# Interface edits in a minibinder against Immunity protein 51

The starting design is a 71-residue minibinder that lays two helices against a helix and adjoining loop of its target, Immunity protein 51. All structures and binding effects described here are computed, not measured.

Target: MRAFPDSLHIFAPLKIIKLNNRSVENYAPFKIKADDYYLIKAEIELLPEYMMLFAKHGYEPNGYCWEGHIIQILEKVNPDLLAHIEFDPEAGGFYAVADSEASQLAFVHTLSPIFQDMETLEAYIRTADRERVDD

Starting design: PSRETLEKMLALIERLYPHTKAQIAEDKREIVAVGDSDPEEFQGLADQIAHSEKMLPFLKRKRAEIKAELA

Structure prediction before any mutation:
Amino acid sequence: MRAFPDSLHIFAPLKIIKLNNRSVENYAPFKIKADDYYLIKAEIELLPEYMMLFAKHGYEPNGYCWEGHIIQILEKVNPDLLAHIEFDPEAGGFYAVADSEASQLAFVHTLSPIFQDMETLEAYIRTADRERVDD
Amino acid sequence: PSRETLEKMLALIERLYPHTKAQIAEDKREIVAVGDSDPEEFQGLADQIAHSEKMLPFLKRKRAEIKAELA
């Protein structure tokens, strides 16, 4: 794969050359925007593998389902982050707002690897307190 | 999973499949309208279309698996 010559390497970081480095793949299934609002979202209707996983465990696979599970995961793996996140889910999507870029990045760096590992995610789903999920 | 769970999963797939097809059609119209006026938006739409098109065979495969378990 010979995408760019050395001269381009000198002037342009590789991430610009490889398309939009804010791409979904770095933080999948979450999308973030580099703006003042520090928004974090997941477009659940575009993520049928997660819908099927949550539904398999008896949940309605909506934004409230994601919120309830994410809160419980963060309580275990990064509890200090919760004070910096405001959740605002809907039926069709997961939405949250961080209070800073650092908190926004901490969110996706913590949760993206877990969500991309279906065995790990399923283990959290299986052990979650169902009464704390308002799906 | 219980029969009830499998039936709920099947109903979800049956709702999601036509929704996904409609979304692909809408995105294809939007990507044409964007054209080369906003390369970042164009690429985002292109990526979303490609993703949505992969969802259709996944949903068909999952539907078949669930129907086999219900049989």

On the binder's first helix, T5, M9, L12, I13 and L16 cover target P48, M51, M52, A55 and K56. On the second, M55, F58 and K62 lie along target L46, P48, E49 and M52, while binder H51 hydrogen-bonds to the backbone of target L46. Each mutant is made from the best binder so far, the incumbent.

(1) With E to D at position 40 and F to M at position 58, the binder is predicted to grip the target better. Position 40 makes no stable contact either way, and M58 keeps target P48 and E49 but loses M52. The pose shifts, bringing binder Q23 to target L46, and binder H51 and M55 to target E49. These additions may explain the gain, and both edits are kept.

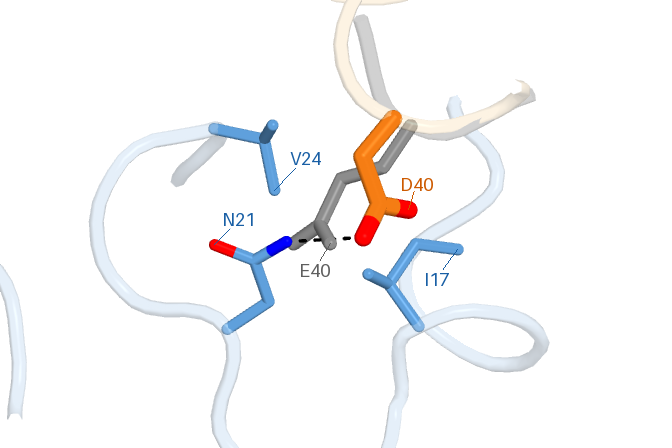
E to D at position 40, old side chain gray and new orange, with target I17, N21 and V24 in blue. Dashes in these pictures mark polar contacts in a single prediction; the text counts only contacts that most of the models share.

(2) When it comes to Q to R at position 48 and H to A at position 51, predicted binding gets far worse. Binder position 48 still rests on target L46, but alanine cannot make histidine's hydrogen bonds to target L46 and E49, a likely cost. The binder shifts, and the incumbent stands.

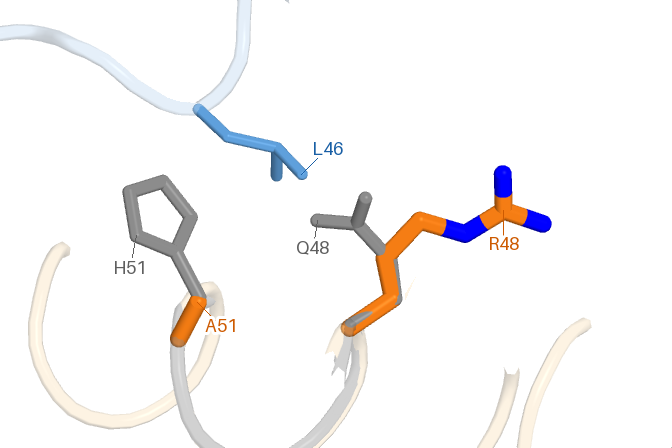
Q to R at position 48 and H to A at position 51, with target L46.

(3) Applied to the incumbent, H to R at position 51 and I to V at position 66 strongly disfavor modelled binding and are dropped. No reliable pose emerges. Binder I66 only grazes target M52, so the likelier cause is that long arginine cannot reproduce histidine's hydrogen-bond geometry.

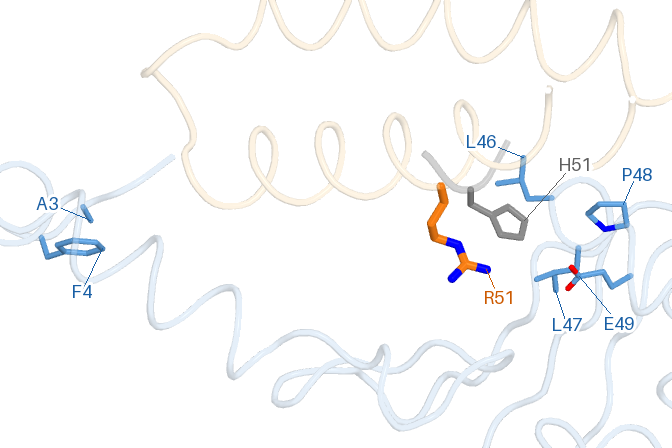
H to R at position 51, with target L46, L47, P48 and E49.

(4) I to R at position 13 and L to F at position 16 greatly weaken predicted binding, leaving the pose uncertain. In the incumbent, which stays, I13 covers target M52, and binder L16 covers target P48 and M51. Either a charge or a bulky ring could disrupt this nonpolar patch.

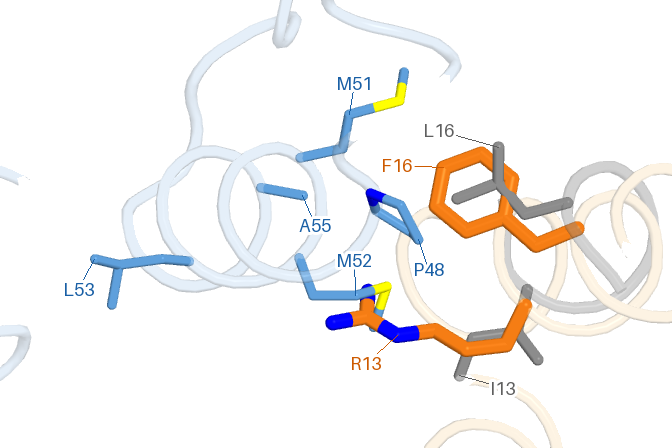
I to R at position 13 and L to F at position 16, overlaid on the earlier pose with target P48, M51 and M52.

(5) With T to I at position 5 and K to E at position 62, the modelled grip improves, and the mutant becomes the incumbent. In a shifted pose, I5 keeps target K56 and adds G58, while binder position 62 still only brushes target M52. Extra nonpolar packing may help, though the charge reversal could also contribute.

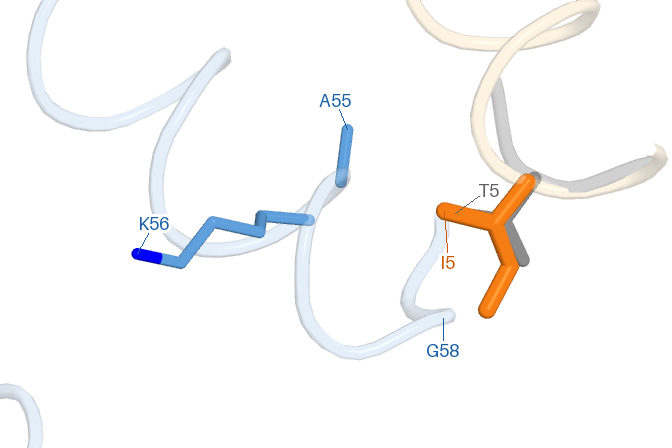
T to I at position 5, with target A55, K56 and G58.

(6) For T to I at position 20 and M to F at position 58, predicted binding gets better, and both edits carry forward. I20 settles on target P48, which threonine hardly reaches, and the restored F58 spans target E49 and M52. The pose shifts, and binder K8 gains a salt bridge to target E60. Fuller nonpolar coverage is a plausible cause, but opposite edits at position 58 both accompany gains, so its preference is unresolved.

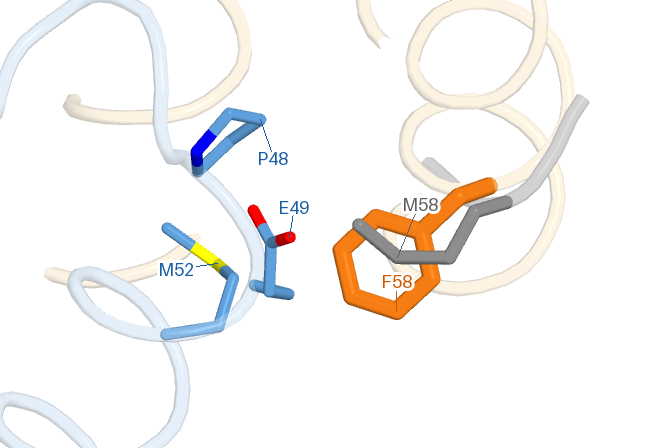
M to F at position 58, with target P48, E49 and M52.

(7) Applied to the incumbent, D to E at position 40 and Q to E at position 48 are predicted to be binding-neutral and are not kept. Position 40 loses a marginal contact with target V24. Binder E48 turns a hydrogen bond with target K31 into a salt bridge, but repulsion from nearby target E43 may cancel the benefit.

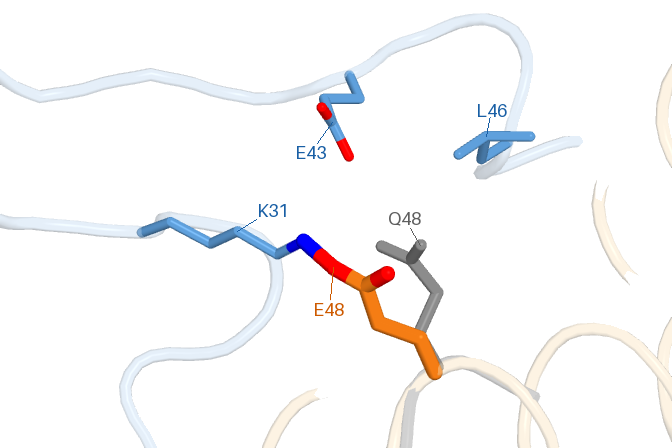
Q to E at position 48, with target K31, E43 and L46.

(8) L to V at position 12 and R to K at position 15 weaken computed binding and are discarded. K15 preserves the salt bridge to target E45, while the shorter V12 trades target P61 for M51. As the pose shifts, binder I5 leaves target G58 and binder F58 leaves target M52, suggesting a poorer overall fit.

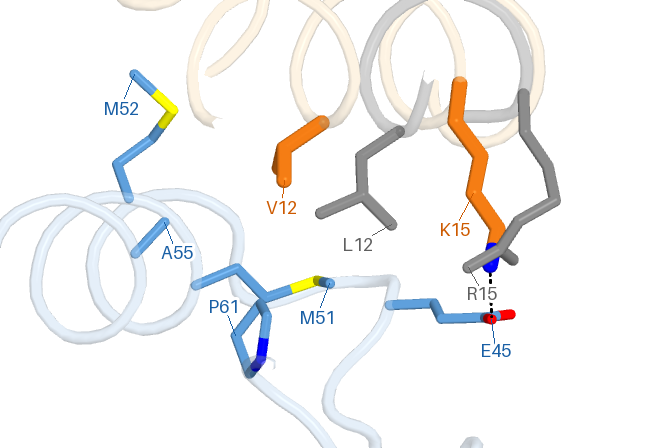
L to V at position 12 and R to K at position 15, with target E45, M51, M52 and P61.

(9) With R to H at position 15 and L to V at position 59, the predicted grip is far worse, and the incumbent remains. H15 loses the salt bridge to target E45, V59 keeps target P48 and adds E49, and binder F58 slips off target M52. The lost charge pair or valine's low helix propensity may contribute, but neither edit is tested alone.

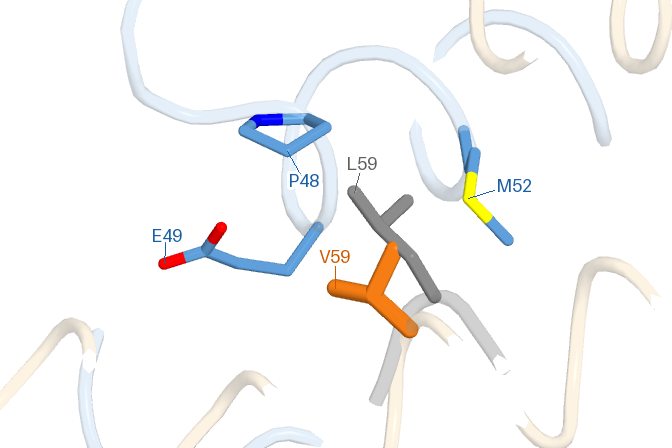
L to V at position 59, with target P48, E49 and M52.

(10) For L to F at position 59 and E to N at position 62, modelled binding gets far worse, and neither edit is kept. There is no trustworthy pose to inspect. The incumbent's L59 sits against target P48, where a ring may not fit, whereas its E62 only skims target M52.

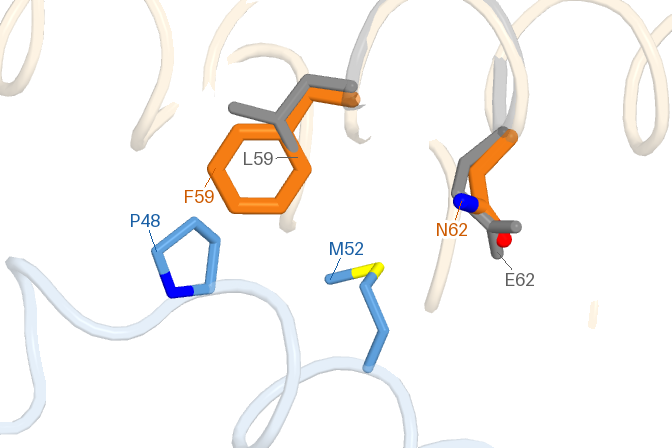
L to F at position 59 and E to N at position 62, overlaid on the earlier pose with target P48 and M52.

(11) Applied to the incumbent, M to W at position 9 and Q to V at position 43 strongly disfavor predicted binding and are rejected. W9 gains a hydrogen bond to the backbone of target M52 but loses target A55, and binder V43 newly meets target V24. The large indole may displace the first helix, since binder I5 and L12 also lose contacts.

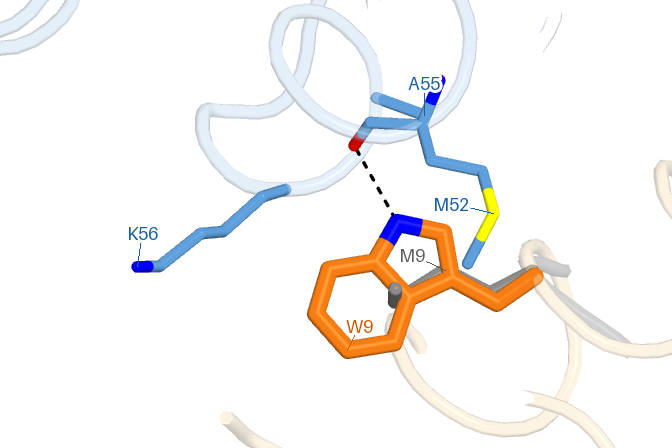
M to W at position 9, with target M52, A55 and K56.

(12) H to F at position 19 and D to P at position 36 leave predicted binding about unchanged, so the incumbent holds. F19 keeps target E45 and adds L46, while binder I20 moves from target P48 to L46. Loop position 36 stays out of steady contact. The packing seems rearranged rather than improved.

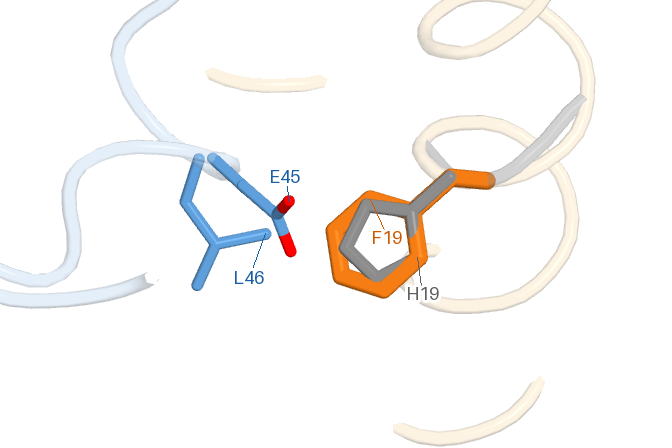
H to F at position 19, with target E45 and L46.

(13) With L to A at position 16 and Q to E at position 48, the binder is expected to grip about the same, and neither edit is retained. Binder E48 again lies near target K31 and E43. A16 gives up target E45, P48 and M51, and binder R15 loses its salt bridge. The contacts do not explain this tolerance, which suggests that losing that bridge is not enough to account for mutant 9.

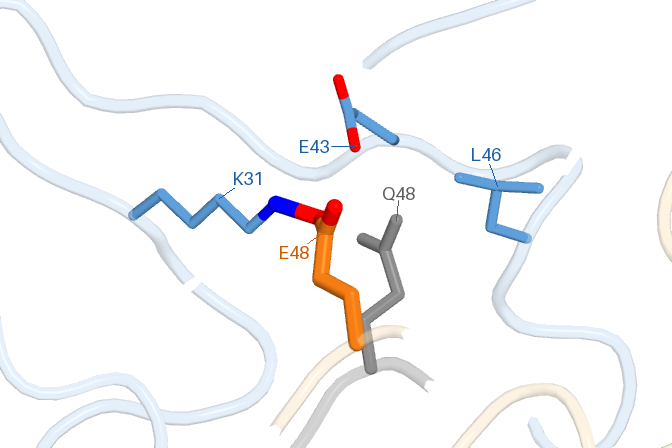
Q to E at position 48, with target K31, E43 and L46.

(14) When it comes to I to R at position 5 and D to E at position 40, computed binding stays about level, and the incumbent is unchanged. R5 keeps target K56 and G58 and hydrogen-bonds to the K56 backbone, so its aliphatic stem may stand in for isoleucine. Binder E40 only grazes target S23.

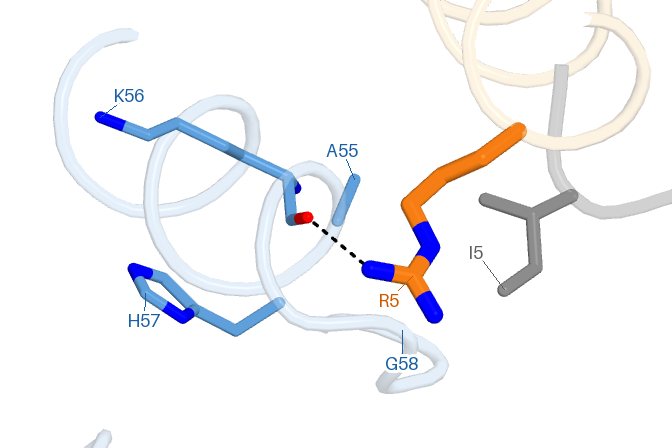
I to R at position 5, with target K56 and G58.

(15) Applied to the incumbent, D to E at position 40 and Q to E at position 43 are binding-neutral in the prediction and are not adopted. Before and after, binder position 40 just brushes target V24 and binder position 43 has no stable partner, which probably explains the indifference.

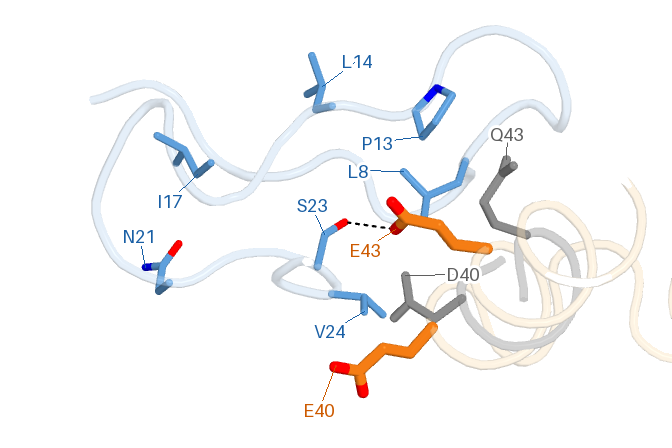
D to E at position 40 and Q to E at position 43, with target N21, S23 and V24.

(16) Q to K at position 48 and M to N at position 55 weaken predicted binding and are dropped. Binder K48 exchanges the hydrogen bond to target K31 for a salt bridge with target E43. N55 hydrogen-bonds to the backbone of target L46 but loses target E49, and binder L16 and H51 lose some packing. The new polar bonds apparently do not repay those losses.

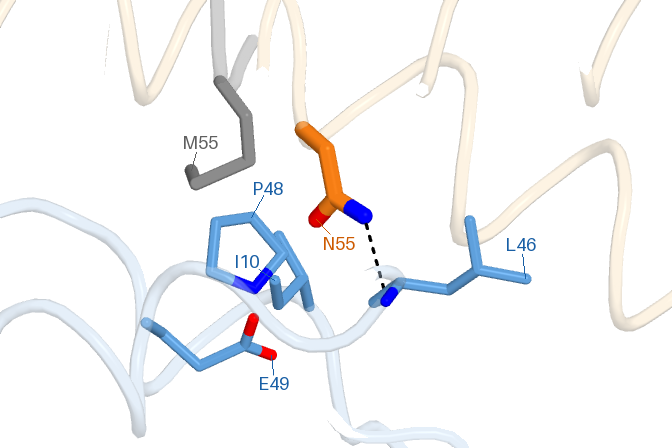
M to N at position 55, with target L46, P48 and E49.

The best design is mutant 6, which has a confidently modelled interface and is predicted to bind far better than the start. It carries T to I at positions 5 and 20, E to D at position 40, and K to E at position 62.

Final design: PSREILEKMLALIERLYPHIKAQIAEDKREIVAVGDSDPDEFQGLADQIAHSEKMLPFLKRERAEIKAELA

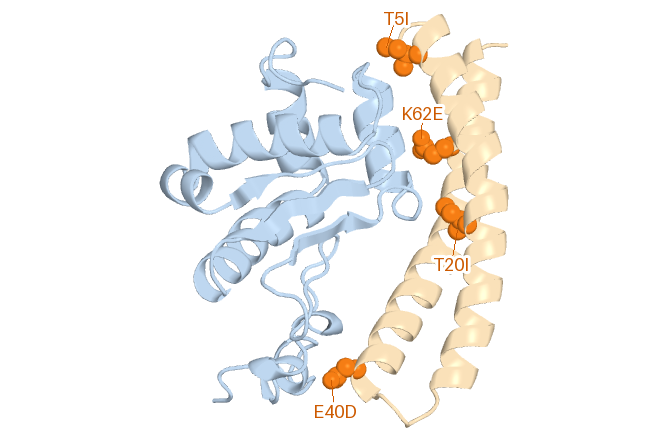
The final complex, target pale blue and binder pale orange, with side chains that differ from the start as orange spheres.

The predictions favor a closely fitted nonpolar face over target P48, M51, M52 and A55, supplied by binder M9, L12, I13, I20, M55, F58 and L59. Binder position 16 tolerates alanine, and position 5 accepts isoleucine or arginine against target K56 and G58. Among polar residues, the predictions favor keeping binder H51, which hydrogen-bonds to target E49. At the rim, binder K8 and R15 pair with target E60 and E45, though the latter bridge appears dispensable, and binder position 48 takes glutamine or glutamate beside target K31.

Because the edits come in pairs, individual liabilities remain inferences. The predictions disfavor binders with large rings at positions 9, 16 or 59, valine at 12 or 59, charged or polar side chains at 13 or 55, or alanine or arginine at 51.